The target is a methylated-DNA--[protein]-cysteine S-methyltransferase from Pseudomonadota: MILYQFGLSCLALEKVTQAEEMKGKERAMTSAISDPGLPMRGRSVAGSASGGATSKIRFAIRDCSLGKILVAASDKGACFVALGDEPEPLLADLESRFPNARFAKGDADFETLLAEVVRLVEAPASGFDFPLDIQGTAFQRRVWAALQAIPAGATASYAEIAQRIGEPKSVRAVAGAIAANKLAVMIPCHRVLHKDGSLSGFRWGVGRKRAVLEREAGSGGA

The starting design is a 92-residue minibinder: MSRERLRELARAFRELFYPVELVPGDDDEDEELDPEEMDRVYEVLETSDDEELFALMERAAAKYEESQETDEPAAFEEAYRELLRRARRLSQ

Computed backbone of the complex, before any changes:
């Protein structure tokens, strides 16, 4: 979470240049929020490494019981779900995760997806059958797939996830991939706890992590 | 890198990796430490002015970014172990 907001680029020799780029992105994102009729900022990458990259992402922000929720989808499915208190940080996070995308406000068909994601947050054990567009590195996708195998009402430790993916010595890299999750609740990183069962960090706040876990336990245990 | 930036990086490392309670021993063997010892190790990351620790933090951060772009976690784990080993010795 913090690493993504500040970026590991805060270590770079080009810090001044990156700060000016962040100001430009922030200004464009704020303008898009204030004027919903304008398309969101997007850009193409010079010299494509992959011909399959999504260039158009629809999004919307709504209130939910855990604050505000941003849902975004490509043509392949839901690609970003984030929780927070304010719209601006949520939009900044979306842009940072999809730097080469064109963003557009969601349409009426998108509102159906948004309603389903909100219902999932309220009742996470109910499951979700909407397609996901899971974008990440090969390592990240291996970790996220292992998270998806954790049933609602169950939990796992970081070391258990590392063992399941065949990387028992790479628990810190696993923790990094878990924190890089772009799909709150749908990829259940909230089900990963400390070995002693205590709560760990959660990209969208420990209070939200606790609330989702309690909803899952109530569904299964009540 | 400024002192304030180092503190921000150290706090980010703590938030991400403190749940992983394995800290390397003297022989590169991982050890599970109690919370008080882990707190001291991460406090050193936030407060030390040791130049080698600073360089190790920058290297670990660079390797973390690399591990997220590739399917190669081992180099980051090595860099982070080296960082924590230094911090552990400074905490004693």
């Amino acid at each position: 979470m913090i690493l993504y907001q500040f970026g590991l680029s805060c270590l770079a020799l080009e810090k001044v240049t990156q700060a000016e780029e962040m100001k430009g992105k922030e200004r464009a994102m704020t303008s898009a929020i204030s004027d919903p009729g304008l398309p969101m900022r997007g850009r193409s990458v010079a010299g494509s490494a992959s011909g399959g990259a999504t260039s158009k992402i629809r999004f919307a922000i709504r209130d939910c019981s855990l604050g505000k929720i941003l849902v975004a989808a490509s043509d392949k499915g839901a690609c970003f779900v984030a929780l927070g208190d304010e719209p601006e940080p949520l939009l900044a996070d979306l842009e940072s995760r999809f730097p080469n995308a064109r963003f557009a406000k969601g349409d009426a068909d998108f509102e159906t997806l948004l309603a389903e994601v909100v219902r999932l947050v309220e009742a996470p054990a109910s499951g979700f059958d909407f397609p996901l567009d899971i974008q990440g590195t090969a390592f990240q996708r291996r970790v996220w797939a292992a998270l998806q195998a954790i049933p609602a009402g169950a939990t796992a430790s970081y070391a258990e996830i590392a063992q399941r993916i065949g990387e028992p010595k790479s628990v810190r890299a696993v923790a990094g991939a878990i924190a890089a999750n772009k799909l709150a609740v749908m990829i259940p990183c909230h089900r990963v706890l400390h070995k002693d069962g205590s709560l760990s960090g959660f990209r969208w706040g420990v209070g939200r992590k606790r609330a989702v876990l309690e909803r899952e336990a109530g569904s299964g245990g009540a | 890198m400024s002192r304030e930036r180092l503190r921000e990086l150290a706090r980010a490392f703590r938030e991400l990796f403190y749940p992983v309670e394995l800290v390397p021993g003297d022989d590169d063997e991982d050890e599970e430490l109690d919370p008080e010892e882990m707190d001291r190790v991460y406090e050193v990351l936030e407060t030390s002015d040791d130049e080698e620790l600073f360089a190790l933090m920058e290297r670990a951060a660079a390797k973390y970014e690399e591990s997220q772009e590739t399917d190669e976690p081992a180099a980051f784990e090595e860099a982070y172990r080296e960082l924590l080993r230094r911090a552990r010795r400074l905490s004693q």

The site centers on the target helix carrying Val171, Arg172 and Ala173, flanked by the target's N-terminal region, its Thr137 to Arg142 stretch and its His194 loop. All structures here are computed, and every change in binding is likewise predicted, not measured. Below, residues belong to the binder unless marked as the target's.

## Round 1: Positions 15, 61 and 77

Q: What happens with Glu15 to Thr, Ala61 to Leu and Glu77 to Ile?

A: The calculation strongly disfavors the set and finds no reliable binding pose. Glu77, on helix 4, had hydrogen bonds to the backbone of target Val171, Arg172 and Ala173, plus a salt bridge to that arginine. Isoleucine's side chain can do neither, a likely cause, though the other substitutions may contribute. The start remains the running best.

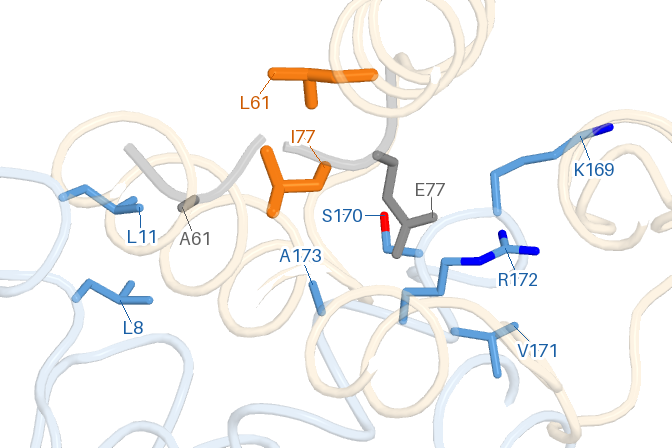
Glu77 to Ile and Ala61 to Leu on the earlier pose, old side chains gray and new ones orange, with target residues including Leu11 and Arg172 in blue. Each close-up shows one of several predicted models, with close polar atoms joined by dashes; the discussion ignores those that don't recur across predictions.

## Round 2: Positions 15, 20 and 77

Q: How about Glu15 to Phe, Val20 to Ser and Glu77 to Gln?

A: This is predicted to be very harmful, leaving no dependable pose. Glutamine keeps Glu77's shape without its charge, while serine removes the nonpolar surface that Val20 set against target Tyr158 and Val171. Either loss could matter.

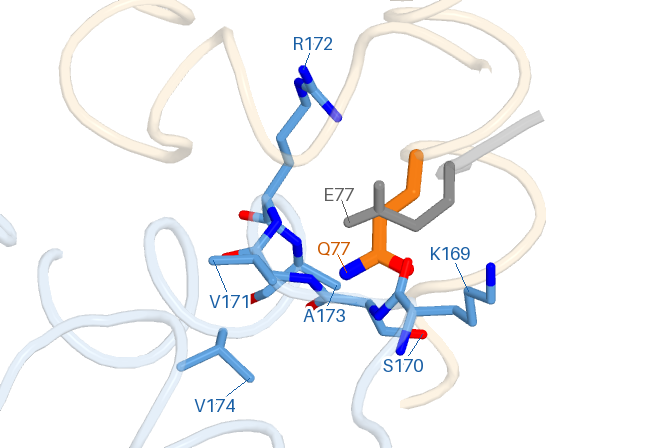
Glu77 to Gln on the earlier pose, beside target Lys169 through Val174.

## Round 3: Positions 5 and 20

Q: What do Arg5 to Glu and Val20 to Leu, both on helix 1, do?

A: They are predicted to be helpful, and become part of the running best. Leu20 keeps valine's contacts with target Tyr158 and Val171 and also reaches target Arg172, perhaps filling that patch better. Position 5 gives up its hydrogen bond to the backbone of target Cys10. The binder also shifts, bringing Leu9 against target Phe6, so neither substitution earns sole credit.

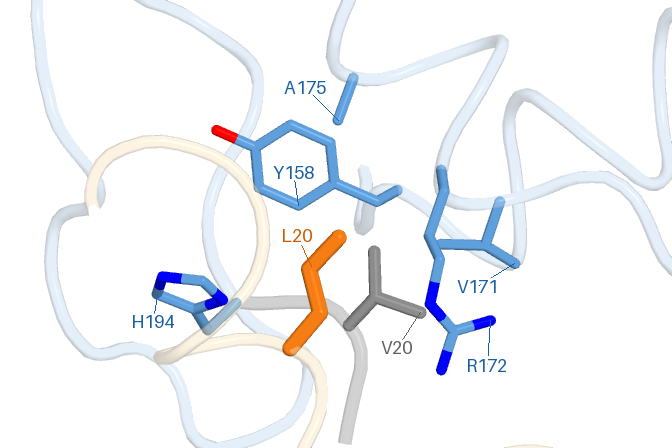
Val20 to Leu among target Tyr158, Val171 and Arg172.

## Round 4: Positions 19, 20 and 80

Q: What follows from Pro19 to Asp, Leu20 to Val and Tyr80 to Phe?

A: The trio is heavily disfavored by the calculation, with no trustworthy pose. Pro19 had rested on target His194, and both Leu20 and Tyr80 on target Arg172. Those contacts do not single out a cause.

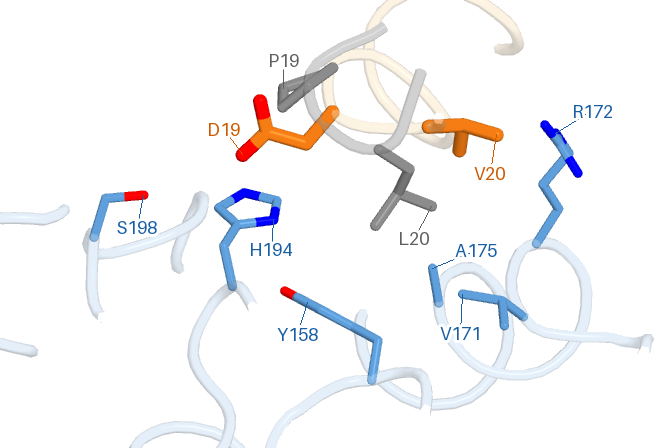
Leu20 to Val and Pro19 to Asp on the earlier pose, near target Tyr158, Arg172 and His194.

## Round 5: Positions 20 and 35

Q: And Leu20 to Val with Pro35 to Glu?

A: The pair is predicted to be harmful. The shorter valine loses target Tyr158, and the binder moves, breaking Gln68's backbone hydrogen bond to target Thr137. Position 35 makes no lasting contact either way, which suggests that leucine's reach matters in this version of the binder.

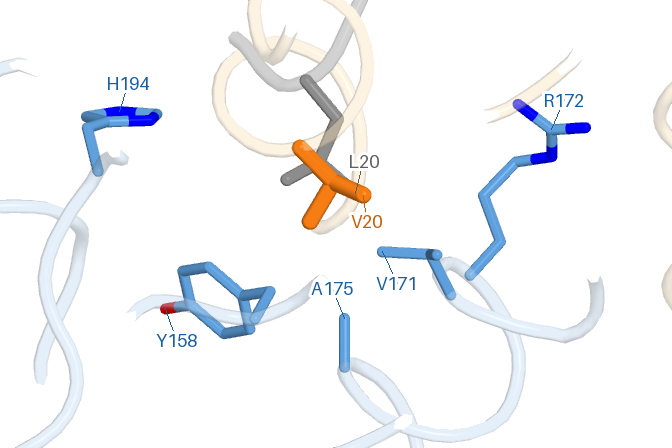
Leu20 to Val beside target Tyr158, Val171 and Arg172.

## Round 6: Positions 4, 61 and 71

Q: How do Glu4 to Arg, Ala61 to Val and Asp71 to Leu fare?

A: They are strongly disfavored, and the calculation cannot place the binder reliably. Asp71, in a loop, had sat against target Ala138 and Phe139 and formed a salt bridge with target Arg142. Positions 4 and 61 had little or no contact, making the lost aspartate the leading suspect.

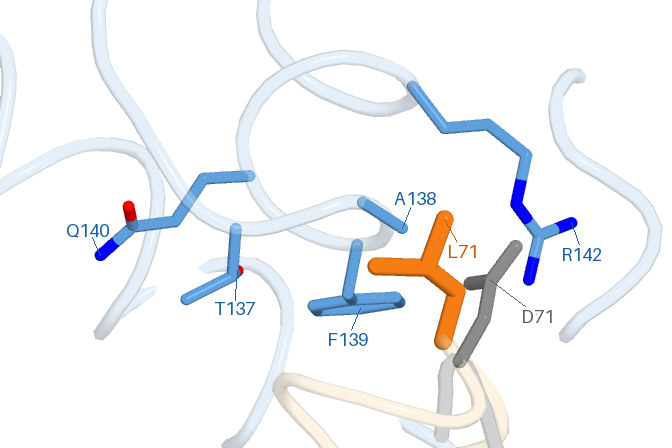
Asp71 to Leu on the earlier pose, near target Ala138, Phe139 and Arg142.

## Round 7: Positions 65 and 80

Q: What comes of Glu65 to Asp and Tyr80 to Phe?

A: The calculation favors the pair, and both carry forward. On helix 3, the shorter Asp65 leaves target Ile2 and only grazes target Gln5. Phe80 lies against target Arg172 as tyrosine did, so the hydroxyl seems dispensable. The contacts do not explain the gain.

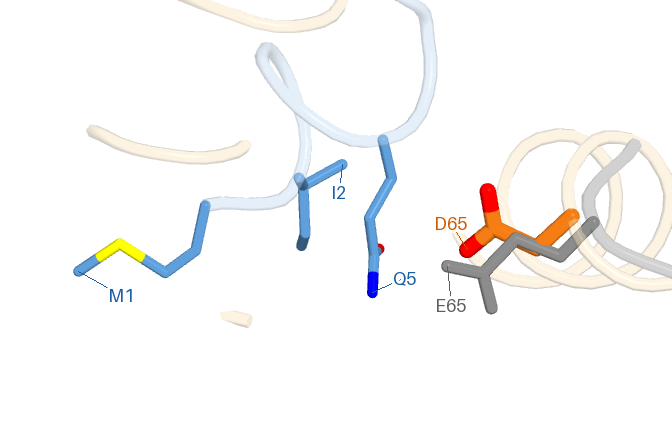
Glu65 to Asp near target Met1, Ile2 and Gln5.

## Round 8: Positions 8, 64 and 71

Q: What about Glu8 to Trp, Tyr64 to Val and Asp71 to Tyr?

A: These are predicted to be very harmful, and no convincing pose emerges. Valine probably cannot span target Phe6 and Gly176 as Tyr64 did, and Tyr71 lacks the charge to pair with target Arg142. Tryptophan also adds bulk where Glu8 met target Leu3.

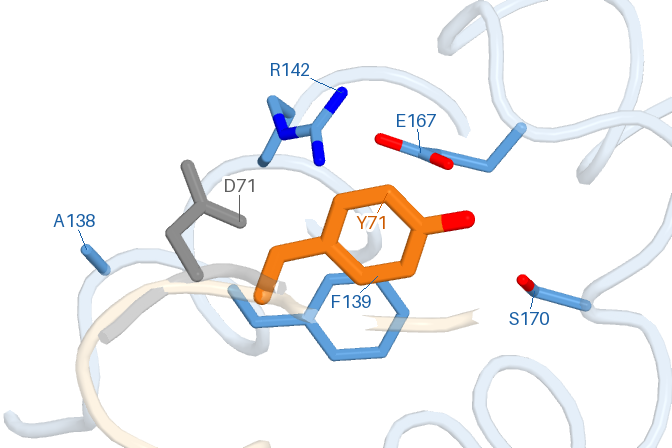
Asp71 to Tyr on the earlier pose, near target Phe139 and Arg142.

## Round 9: Positions 19 and 84

Q: How does the binder respond to Pro19 to Asp and Leu84 to Phe?

A: The variant is sharply disfavored by the calculation, and its pose is uncertain. Pro19 had only brushed target His194 and Ser200, and Leu84 target Arg172. Such light contacts do not account for so large a drop.

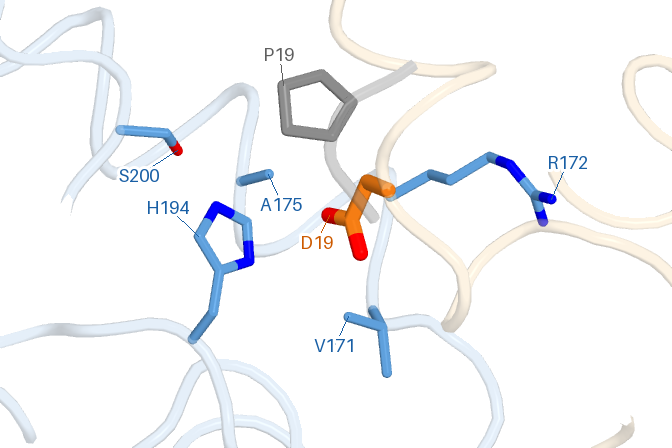
Pro19 to Asp on the earlier pose, near target Arg172, His194 and Ser200.

## Round 10: Positions 26, 27 and 80

Q: What is the effect of Asp26 to Tyr, Asp27 to Ile and Phe80 to Asp?

A: Together they are predicted to be very harmful. The loop loses its salt bridges, from Asp26 to target Lys195 and from Asp27 to target Arg172. Asp80 forms a new one with that arginine, but the binder shifts and Glu21 loses its own. An acid at position 80 apparently cannot make up for these losses.

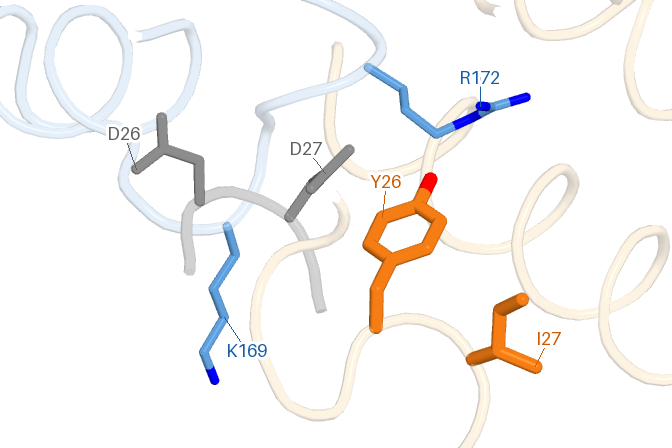
Asp26 to Tyr and Asp27 to Ile near target Lys169 and Arg172, with the old binder overlaid on the new pose.

## Round 11: Positions 19 and 34

Q: What if Pro19 to Asp comes with Asp34 to Ser?

A: The calculation strongly disfavors this and yields no reliable pose. Asp34 had no lasting target contact, and Pro19 only a light one. Proline's rigid ring may help shape the end of helix 1 with its present neighbors, though that is a guess.

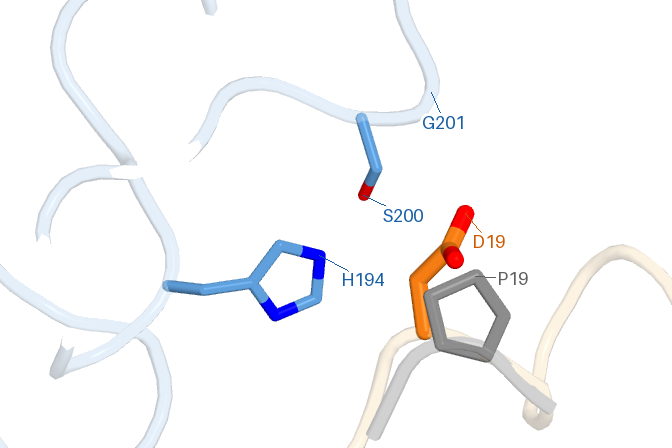
Pro19 to Asp on the earlier pose, near target His194, Ser200 and Gly201.

## Round 12: Positions 9, 29 and 76

Q: Where do Leu9 to Trp, Glu29 to Phe and Phe76 to Arg lead?

A: The combination is predicted to be severely harmful, with no dependable placement. Phe76 had lain against target Arg172 and Ala173, where another arginine would plausibly be repelled. Phe29 also cannot keep Glu29's salt bridge with target Lys169, and Trp9 adds bulk near the target's N-terminus.

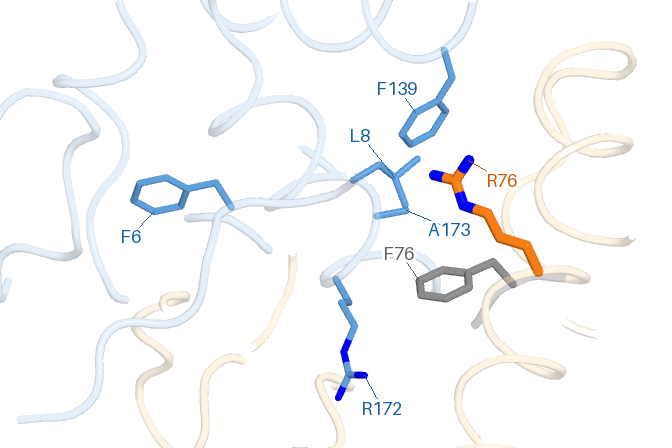
Phe76 to Arg with target Phe139, Arg172 and Ala173.

## Round 13: Positions 15 and 68

Q: How do Glu15 to Ala and Gln68 to Leu compare with the running best?

A: They are disfavored by the calculation. Leu68 keeps the backbone hydrogen bond to target Thr137 and gains contact with target Phe139, but loses glutamine's side-chain hydrogen bond to that threonine. Position 15 makes no regular contact, so the lost polar bond is the likelier cost.

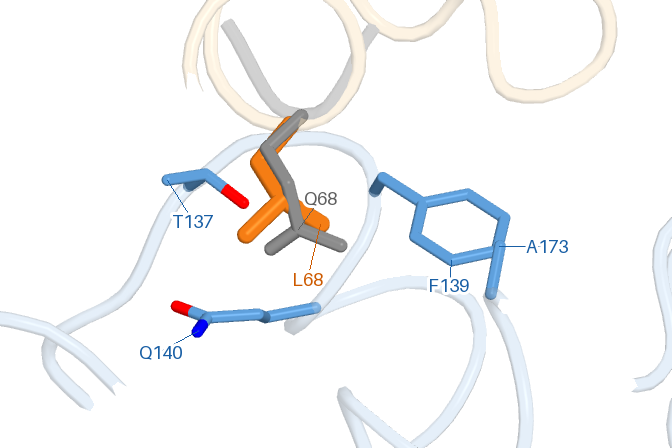
Gln68 to Leu near target Thr137, Phe139 and Gln140.

## Round 14: Positions 23, 29 and 71

Q: What do Val23 to Gly, Glu29 to Leu and Asp71 to Glu bring?

A: They are predicted to be very harmful. The binder shifts, Gly23 gives up valine's packing against target His194 and Lys195, and Leu29 loses the salt bridge to target Lys169. Glu71 keeps its charge yet no longer holds target Ala138, Phe139 or Arg142, hinting that length matters there.

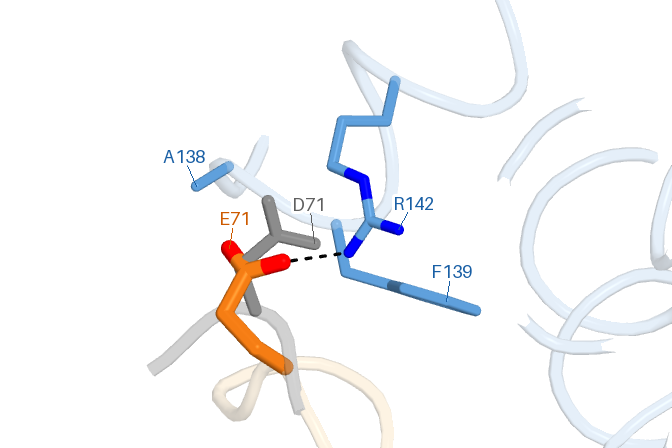
Asp71 to Glu with target Ala138, Phe139 and Arg142.

## Round 15: Positions 19, 20 and 22

Q: What happens with Pro19 to Asp, Leu20 to Val and Leu22 to Thr?

A: The set is favored by the calculation and becomes the running best. In a shifted pose, Asp19 nestles against target Tyr158, His194 and Ser200, hydrogen bonding to that histidine and the backbone of target Gly201. Val20 retains target Val171 and Arg172. Thr22 hydrogen bonds to that arginine through both backbone and side chain, where leucine had no lasting contact. Glu21 also gains a hydrogen bond to target His194, and Glu32 a salt bridge to target Lys195.

This design differs from the round 4 variant only by Thr22 and Asp65, so nearby Thr22 may be what lets Asp19 settle in.

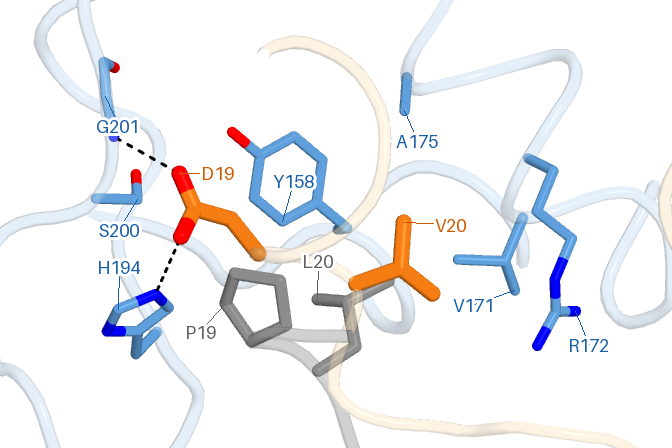
Leu20 to Val and Pro19 to Asp among target Tyr158, Arg172, His194 and Gly201.

## Round 16: Positions 69 and 71

Q: What about Glu69 to Gly with Asp71 to Glu?

A: This is predicted to be harmful. Asp71 had touched target Ala138 and hydrogen bonded to the backbone of target Phe139; the longer glutamate leans on target Thr137 instead. The binder moves, and Gln68 loses its hydrogen bond to target Gln140. Length again looks relevant, although glycine could also loosen helix 3.

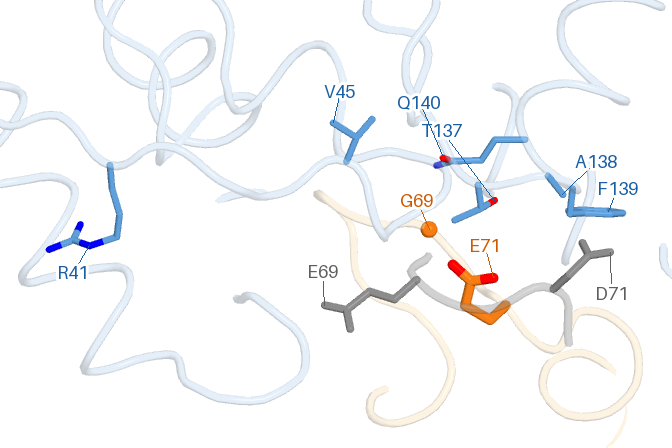
Asp71 to Glu and Glu69 to Gly near target Thr137 through Gln140.

## Round 17: Positions 4 and 32

Q: How do Glu4 to Asp and Glu32 to Arg turn out?

A: The calculation disfavors them by a wide margin. Position 32 trades its salt bridge with target Lys195 for one with target Asp196. Since position 4 has no regular contact, the charge reversal is the probable cause, perhaps because the surrounding target surface is largely positive.

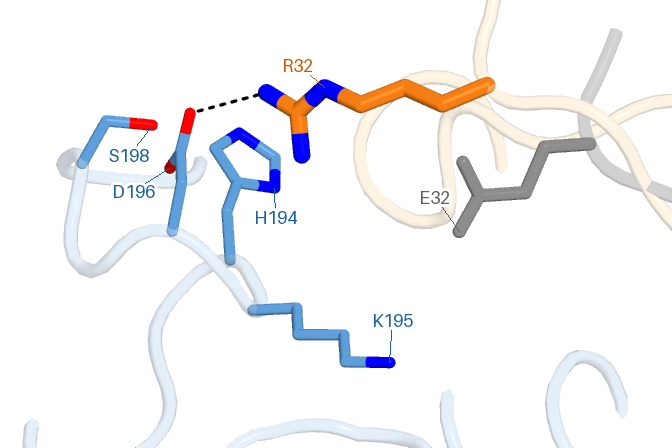
Glu32 to Arg near target His194, Lys195 and Asp196.

## What this target wants

The best design comes from round 15 and is predicted to bind far better than the start: MSREELRELARAFRELFYDVETVPGDDDEDEELDPEEMDRVYEVLETSDDEELFALMERAAAKYDESQETDEPAAFEEAFRELLRRARRLSQ

It carries Arg5 to Glu, Pro19 to Asp, Leu22 to Thr, Glu65 to Asp and Tyr80 to Phe, with position 20 back at valine.

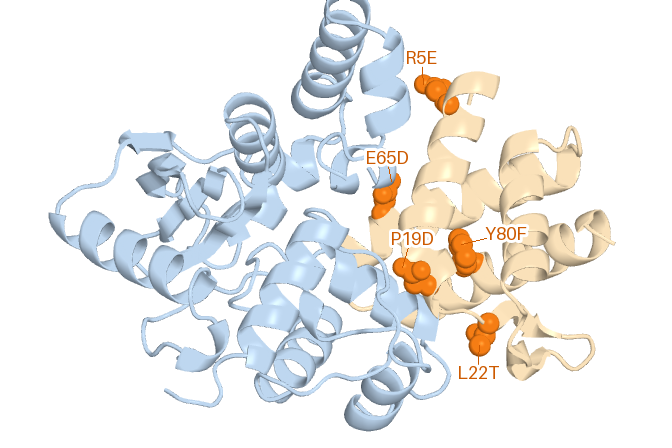
The final complex, with the target pale blue, the binder pale orange and side chains that differ from the start as orange spheres.

The predictions favor a binder that surrounds target Arg172. Aromatic rings at positions 17, 76 and 80 lie against it, Asp30 and Glu77 pair with its charge, and Thr22 adds hydrogen bonds. Glu77 also grips the neighboring target backbone. Position 20 suits a nonpolar side chain: leucine alongside Pro19, or valine alongside Asp19 and Thr22.

At the edges, the favored designs keep a large aromatic at 64, a hydrogen-bonding glutamine at 68, a short acid at 71 and an acid at 32 facing target Lys195. The calculations argue against stripping acids from the interface, placing arginine at 32 or 76, or introducing Asp19 without its accompanying neighbors. Because substitutions always came in groups, these preferences are firmer for the combinations than for any single residue.